A binder at this site has to cover a strip of nonpolar side chains, mostly alanine, leucine, methionine and tryptophan, while living with the acidic and basic groups around it. Burying nonpolar surface is generally favorable, but a charge shut away from water needs a partner. The target is a PD(D/E)XK endonuclease domain-containing protein from Acidobacteriota, and the design is a 68-residue minibinder. All structures and binding effects here are model predictions, so experiments could tell a different story.

Target sequence: MTNEGRDIKNHKKRGEWAELQFMARAAEHGLNVARPWGDSQRYDVGIEYKGRLLRVQVKCTIHKHPDGLAYVSTTRGHNGCGHYTRAQIDFLAVYIAPEDIWYIFPSSVSTTLQWSVYLRPHWKGHKYERYREAWHLLRGKKRRARDASAP

Starting binder: EEVRLSGLEFAAGGEDPAIRAVLHLIVNSKSLSKSQRLNVLRKMLRRTKNPSTRRAILRAMKEVRARD

The predicted pose of the binder on its target:
Amino acid sequence: MTNEGRDIKNHKKRGEWAELQFMARAAEHGLNVARPWGDSQRYDVGIEYKGRLLRVQVKCTIHKHPDGLAYVSTTRGHNGCGHYTRAQIDFLAVYIAPEDIWYIFPSSVSTTLQWSVYLRPHWKGHKYERYREAWHLLRGKKRRARDASAP
Amino acid sequence: EEVRLSGLEFAAGGEDPAIRAVLHLIVNSKSLSKSQRLNVLRKMLRRTKNPSTRRAILRAMKEVRARD
């Protein structure tokens, strides 16, 4: 819905809108949702499942690459342009608003991303296809998934 | 860095507690416009097949429409 993307061009409103979209999708997948108290938290959304609490940073993009196939999102934290560390968050969730598609990156992966990430939601061979709609990672379905993909 | 689950407490009396908590957060958002709140709810409704959850979403949409 291109009009909805246009309606949320304000950074603060788009951030909250994307967080609510994330929480809605997480709840639909059987995950408990929480909001951090106050403005000083390093993550945007908390996810709880079977007693395990996870810290999630939410990013939203409407920015389509000129090639017409990829979307581009920043991967950096706001505080000084550094990547989020494993000590700060457990997951990075990137929303492609025009496509209504989420990419769920564990911090072991998100800390290896460049300044920005290119996402190709309609190509099954895409480098990050395994993180497309990967809500199962928030339930811990793959034990030590970070270790399984680590070099 | 304490995580608060207060939204979940609001959902305790109904269908899926997580869904009810999210609906409460959407309806009561102070920074999103009526149109933006309805946008989130419509997307939830399109994805949801469970009749009870659909009814809860529709009630939330009515509440959003009735507000300023």

At the start, helix 2 of the binder lays A18, I19, V22, L25 and I26 against a helical stretch of the target running from L20 to E28. In the following loop, binder S29 and S31 hydrogen bond to target E16, and binder L32 covers target W17 and L20. Helix 3 is more polar: its N39 hydrogen bonds to target E4, W17 and Q21, and its R47 forms salt bridges with target E28 and D100. Each mutant is made from the working design, the best so far, and compared with it. Mutations always refer to the binder.

The first mutant, A18V in helix 2, comes out behind in the prediction. The alanine rests against target A27, and valine keeps that contact while also reaching target N32. The contacts therefore do not explain the loss, although a β-branched side chain is generally less comfortable in a helix. The alanine stays.

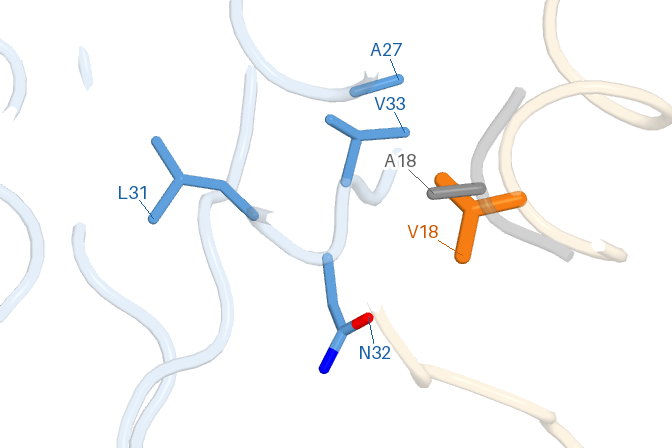
A18V near target A27, L31 and N32, with the old side chain in gray, the new one in orange and target residues in blue. Dashes in these pictures mark polar contacts in a single prediction; the discussion ignores those that don't recur across predictions.

With A18G and Q36D together, predicted affinity falls. Glycine has no methyl group and only grazes target A27. In helix 3, Q36 hydrogen bonds to the backbone of target D7, whereas the shorter aspartate loses that bond and merely brushes target W17. Either loss could be responsible, and neither mutation is kept.

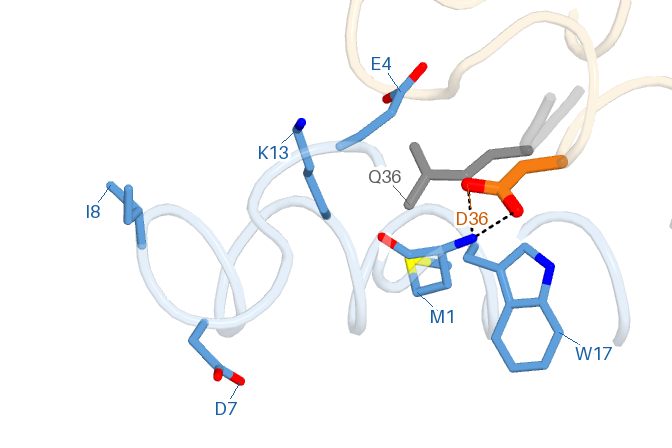
Q36D with target E4, D7, K13 and W17.

E2D, in the loop at the N-terminus, leaves the modelled interface about as good as before. Neither acid holds a lasting contact with the target, so shortening the side chain has little to disturb. The glutamate is retained.

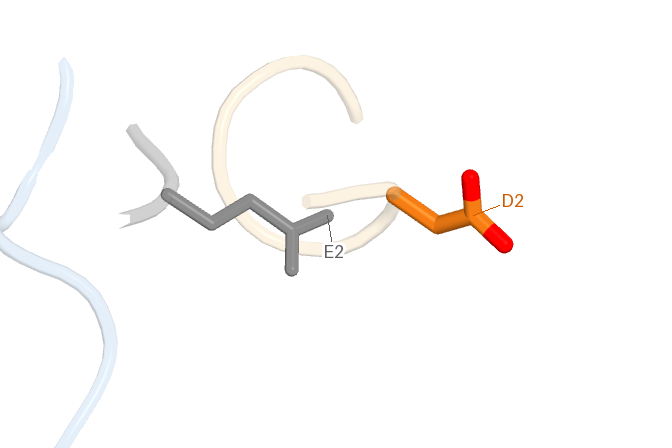
E2D, with the old binder laid onto the new pose and no target residue near enough to draw.

When E1H is combined with V22S, the modelled interface deteriorates sharply. The mutant has no reliable pose from which to read contacts. In the working design, E1 has no regular partner, while V22 in helix 2 sits among target M23, A24 and A27. A small polar hydroxyl in that nonpolar patch is the likelier cause, though the pair does not prove it. Both are discarded.

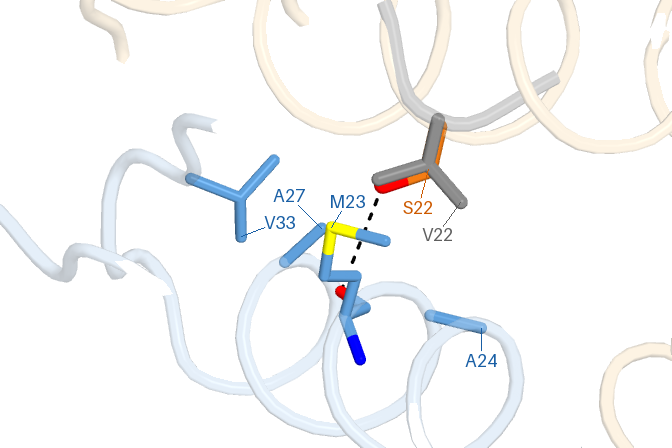
V22S among target M23, A24, A27 and V33.

I19F, also in helix 2, comes out far behind in the prediction. The isoleucine lies against target A27 and E28, and with phenylalanine the binder can no longer be placed with confidence. Both side chains are hydrophobic, which suggests a problem of shape: a broad, rigid ring may not fit where the isoleucine does. I19 remains.

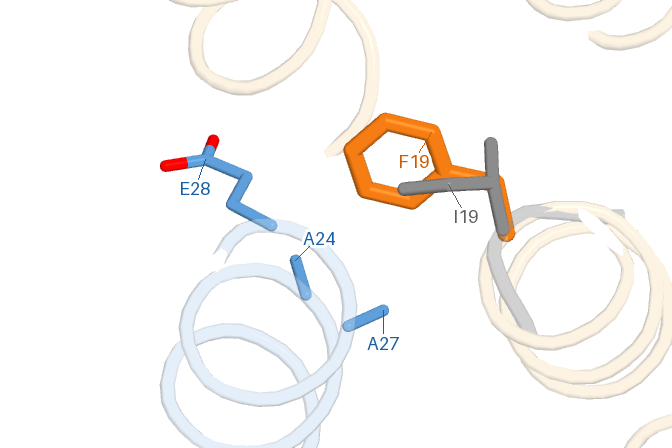
I19F beside target A24, A27 and E28.

Predicted affinity falls steeply for V3A with S29D. Again, no dependable pose emerges. V3 in helix 1 makes only a glancing contact with target A34, but S29 in the loop hydrogen bonds to target E16. Aspartate would replace that hydroxyl with a negative charge facing another negative charge. Repulsion is a plausible reason, although the loss of the valine may contribute, and the pair is dropped.

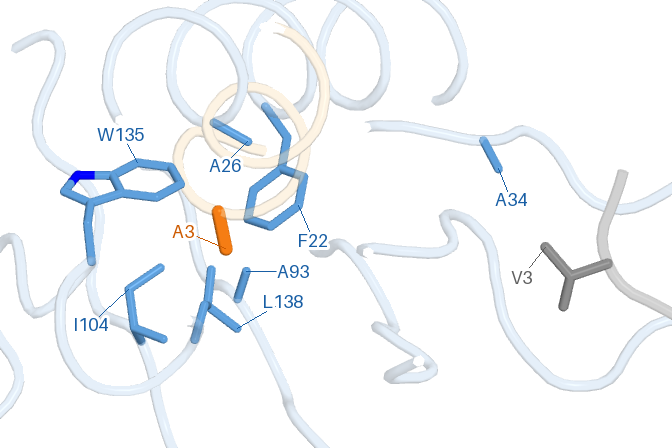
V3A laid onto the earlier design's pose, with target F22, A26, A34 and W135.

With K43R in helix 3, the modelled interface improves. The lysine hydrogen bonds to target Y95. Arginine preserves that bond, adds one to the backbone of target A97, forms a salt bridge with target E4 and lies against target W17. The charge is unchanged, so the gain probably comes from the longer reach and the flat guanidinium group, which can donate hydrogen bonds in several directions. K43R enters the working design.

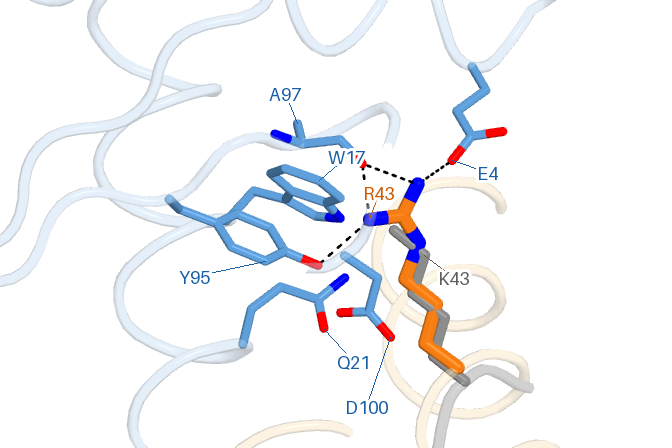
K43R with target E4, W17, Y95, A97 and D100.

The mutant carrying A18P and T53R comes out ahead in the prediction. Proline maintains the contact with target A27 and extends it to target L31. In helix 4, T53 has no consistent contact, but the much longer arginine reaches the backbone of target E28 and hydrogen bonds to it. One mutation adds nonpolar contact and the other a polar link, and their shares of the gain cannot be separated. Both are carried forward.

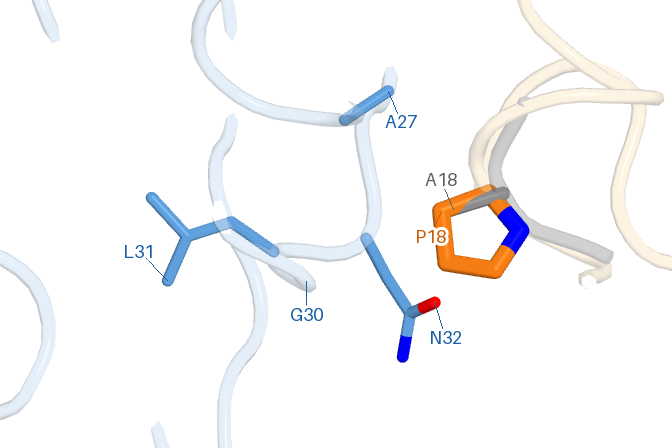
A18P next to target A27, G30, L31 and N32.

L8F in helix 1 makes no real difference to predicted affinity. The leucine skims target N32, and the ring settles against it more fully. More contact with this polar strand residue apparently earns little, and the working design keeps L8.

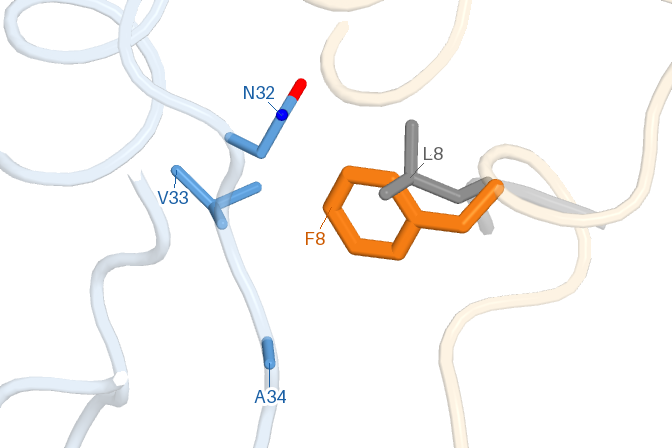
L8F alongside target N32, V33 and A34.

R4Q with S6L, both in helix 1, comes out level in the prediction. R4 only brushes target A34, R35 and W37, and S6 has no steady partner. In the mutant, the backbone of Q4 hydrogen bonds to that of target R35. L6 makes a similar backbone bond with target V33 and lies against target V33, A34 and R35. The contacts do not explain why this closer association brings no benefit, and the pair is not adopted.

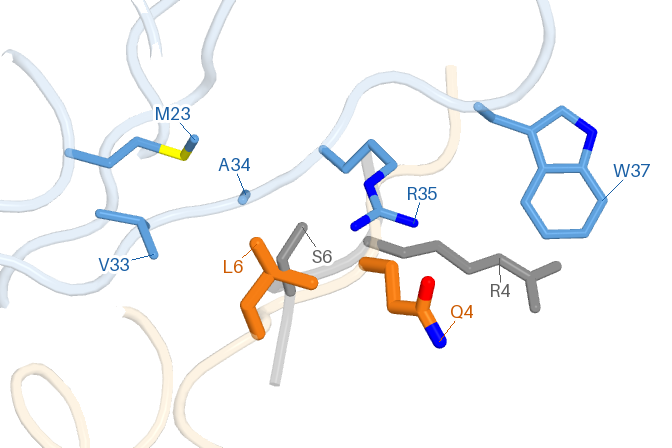
S6L and R4Q with target V33, A34, R35 and W37.

Predicted affinity rises with V40I in helix 3. Valine touches target Q21, while isoleucine, larger by one carbon, also reaches target W17 and L20. It probably fills spare room between these helical residues and buries more nonpolar surface, without changing the branched character of the side chain. V40I joins the working design.

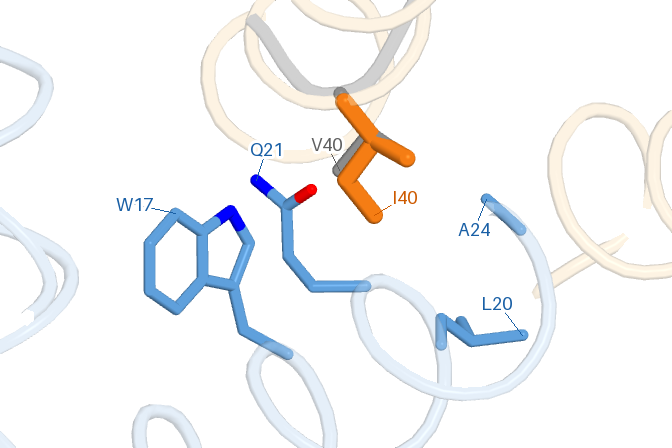
V40I among target W17, L20, Q21 and A24.

E2Q leaves predicted affinity essentially unchanged. In the current working design, E2 rests against target W37. The neutral glutamine has only a faint contact there, while binder V3 picks up the tryptophan. The charge at position 2 seems to matter little, and E2 stays.

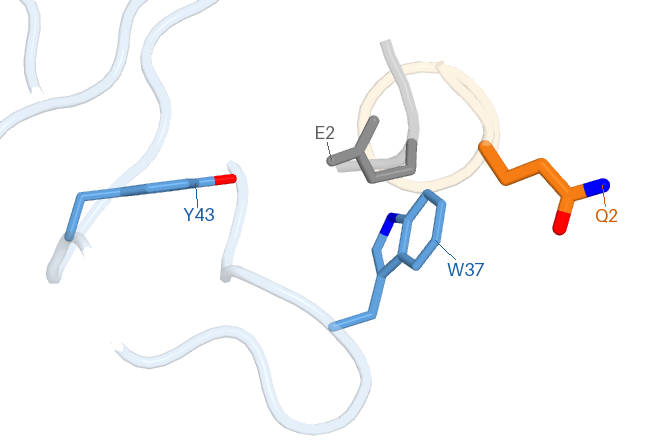
E2Q near target W37 and Y43.

For E2P together with R4D, the modelled interface holds about steady. Proline gives up the contact with target W37, and aspartate loses the arginine's slight touch on target A34. Even with a charge reversed, the outcome hardly moves, suggesting that these contacts bear little load. Neither mutation is taken up.

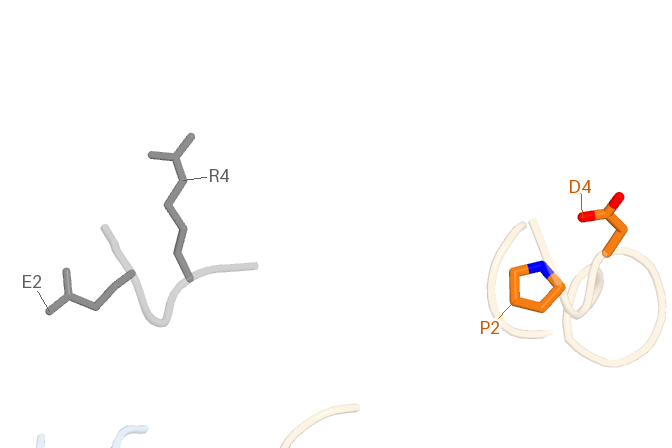
R4D and E2P, with the old binder laid onto the new pose and no target residue within drawing range.

E1R comes out roughly even in the prediction. The first residue of the binder has no persistent target contact as either glutamate or arginine, which fits its apparent indifference to charge. The working design is unchanged.

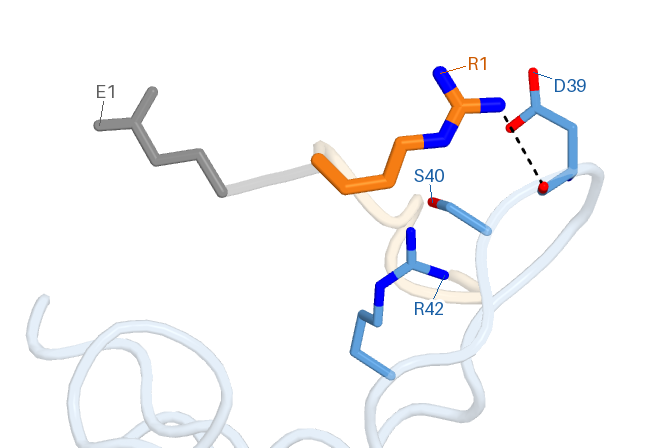
E1R, with the old binder laid onto the new pose, near target D39, S40 and R42.

The pairing of V3K and I40E makes the modelled interface deteriorate severely. V3, which by now lies against target A34 and L53, loses both contacts as lysine. Glutamate at position 40 still touches target W17 and hydrogen bonds to target Q21, but no longer covers target L20. The pose shifts: binder S31 loses its bond to target E16, and binder L32 and Q36 leave target W17. New contacts, including a salt bridge from binder R43 to target D100, do not compensate. Each mutation puts a charge where a hydrophobic side chain sat, so either could be costly, and both are rejected.

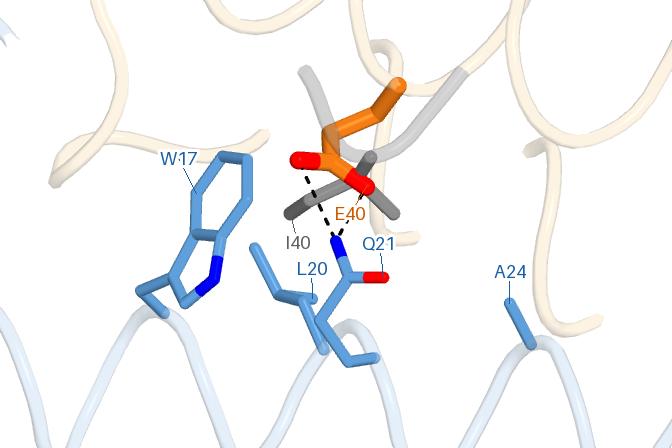
I40E with target W17, L20, Q21 and A24.

E2D, now made in the current working design, has no clear effect on predicted affinity. The glutamate's contact with target W37 gives way to a hydrogen bond between the two backbones. That bond needs no particular side chain, and the exchange appears to be an even one. E2 is kept.

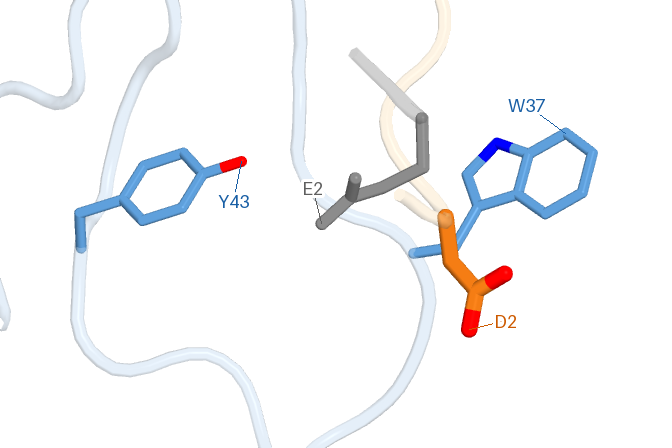
E2D beside target W37 and Y43.

V3A with V22I comes out behind in the prediction. Alanine loses the valine's contacts with target A34 and L53. Isoleucine meets the same target residues as V22, namely M23, A24 and A27, but binder P18 loses touch with target L31. The extra bulk may nudge helix 2, or the lost contacts at position 3 may be enough to account for the result. Both valines remain.

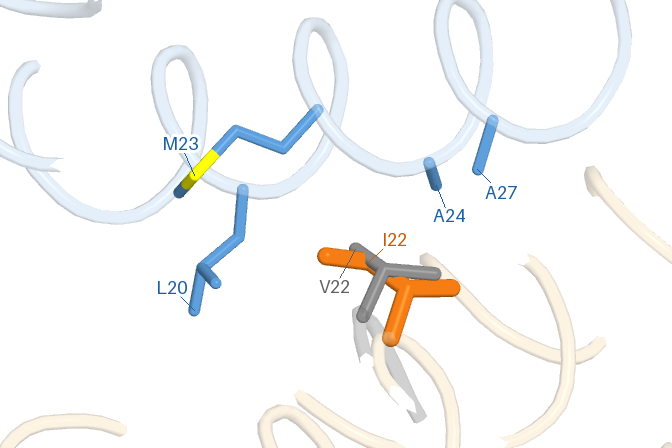
V22I against target L20, M23, A24 and A27.

With L32M in the loop after helix 2, predicted affinity stays about where it is. Methionine covers target E16, W17 and L20 just as leucine does, and binder L25 and I26 gain contact with target L20. The spot seems to accept either hydrophobic side chain, and the leucine stays.

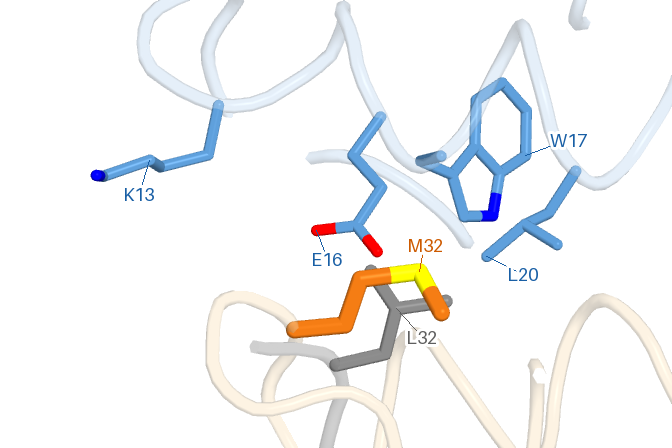
L32M with target K13, E16, W17 and L20.

The best design overall carries A18P, V40I, K43R and T53R. It comes out far ahead of the starting binder in the prediction, and its interface is modelled with confidence.

Final binder: EEVRLSGLEFAAGGEDPPIRAVLHLIVNSKSLSKSQRLNILRRMLRRTKNPSRRRAILRAMKEVRARD

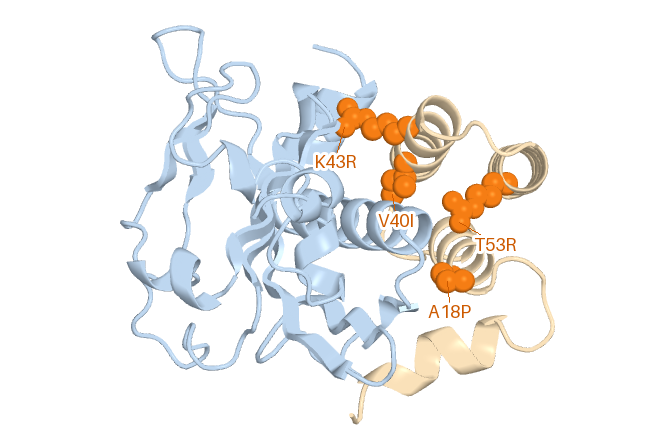
The final complex, with the target in pale blue, the binder in pale orange and side chains that differ from the start as orange spheres.

The predictions favor a binder that fits closely over the target's helical face from W17 to A27. That means isoleucine at binder position 19, valine at 22, leucine or methionine at 32, and isoleucine in preference to valine at 40. Around this core, they favor long hydrogen bond donors, most clearly R43, which in the final model reaches target Y95 and the backbone of A97. Binder R42 and R47 pair with target E4, E28 and D100, and binder S31 and N39 hydrogen bond to target E16, W17 and Q21, though none of these four is tested by mutation. P18 and R53 are supported as a pair.

The predictions argue against phenylalanine at binder position 19 and valine at 18. On the weaker evidence of paired mutations, they also discourage serine or isoleucine at 22, glycine at 18, acids at 29, 36 or 40, and replacing V3 with alanine or lysine. Binder positions 1, 2, 4, 6 and 8 tolerate substitution, but extra contacts from them bring no predicted gain.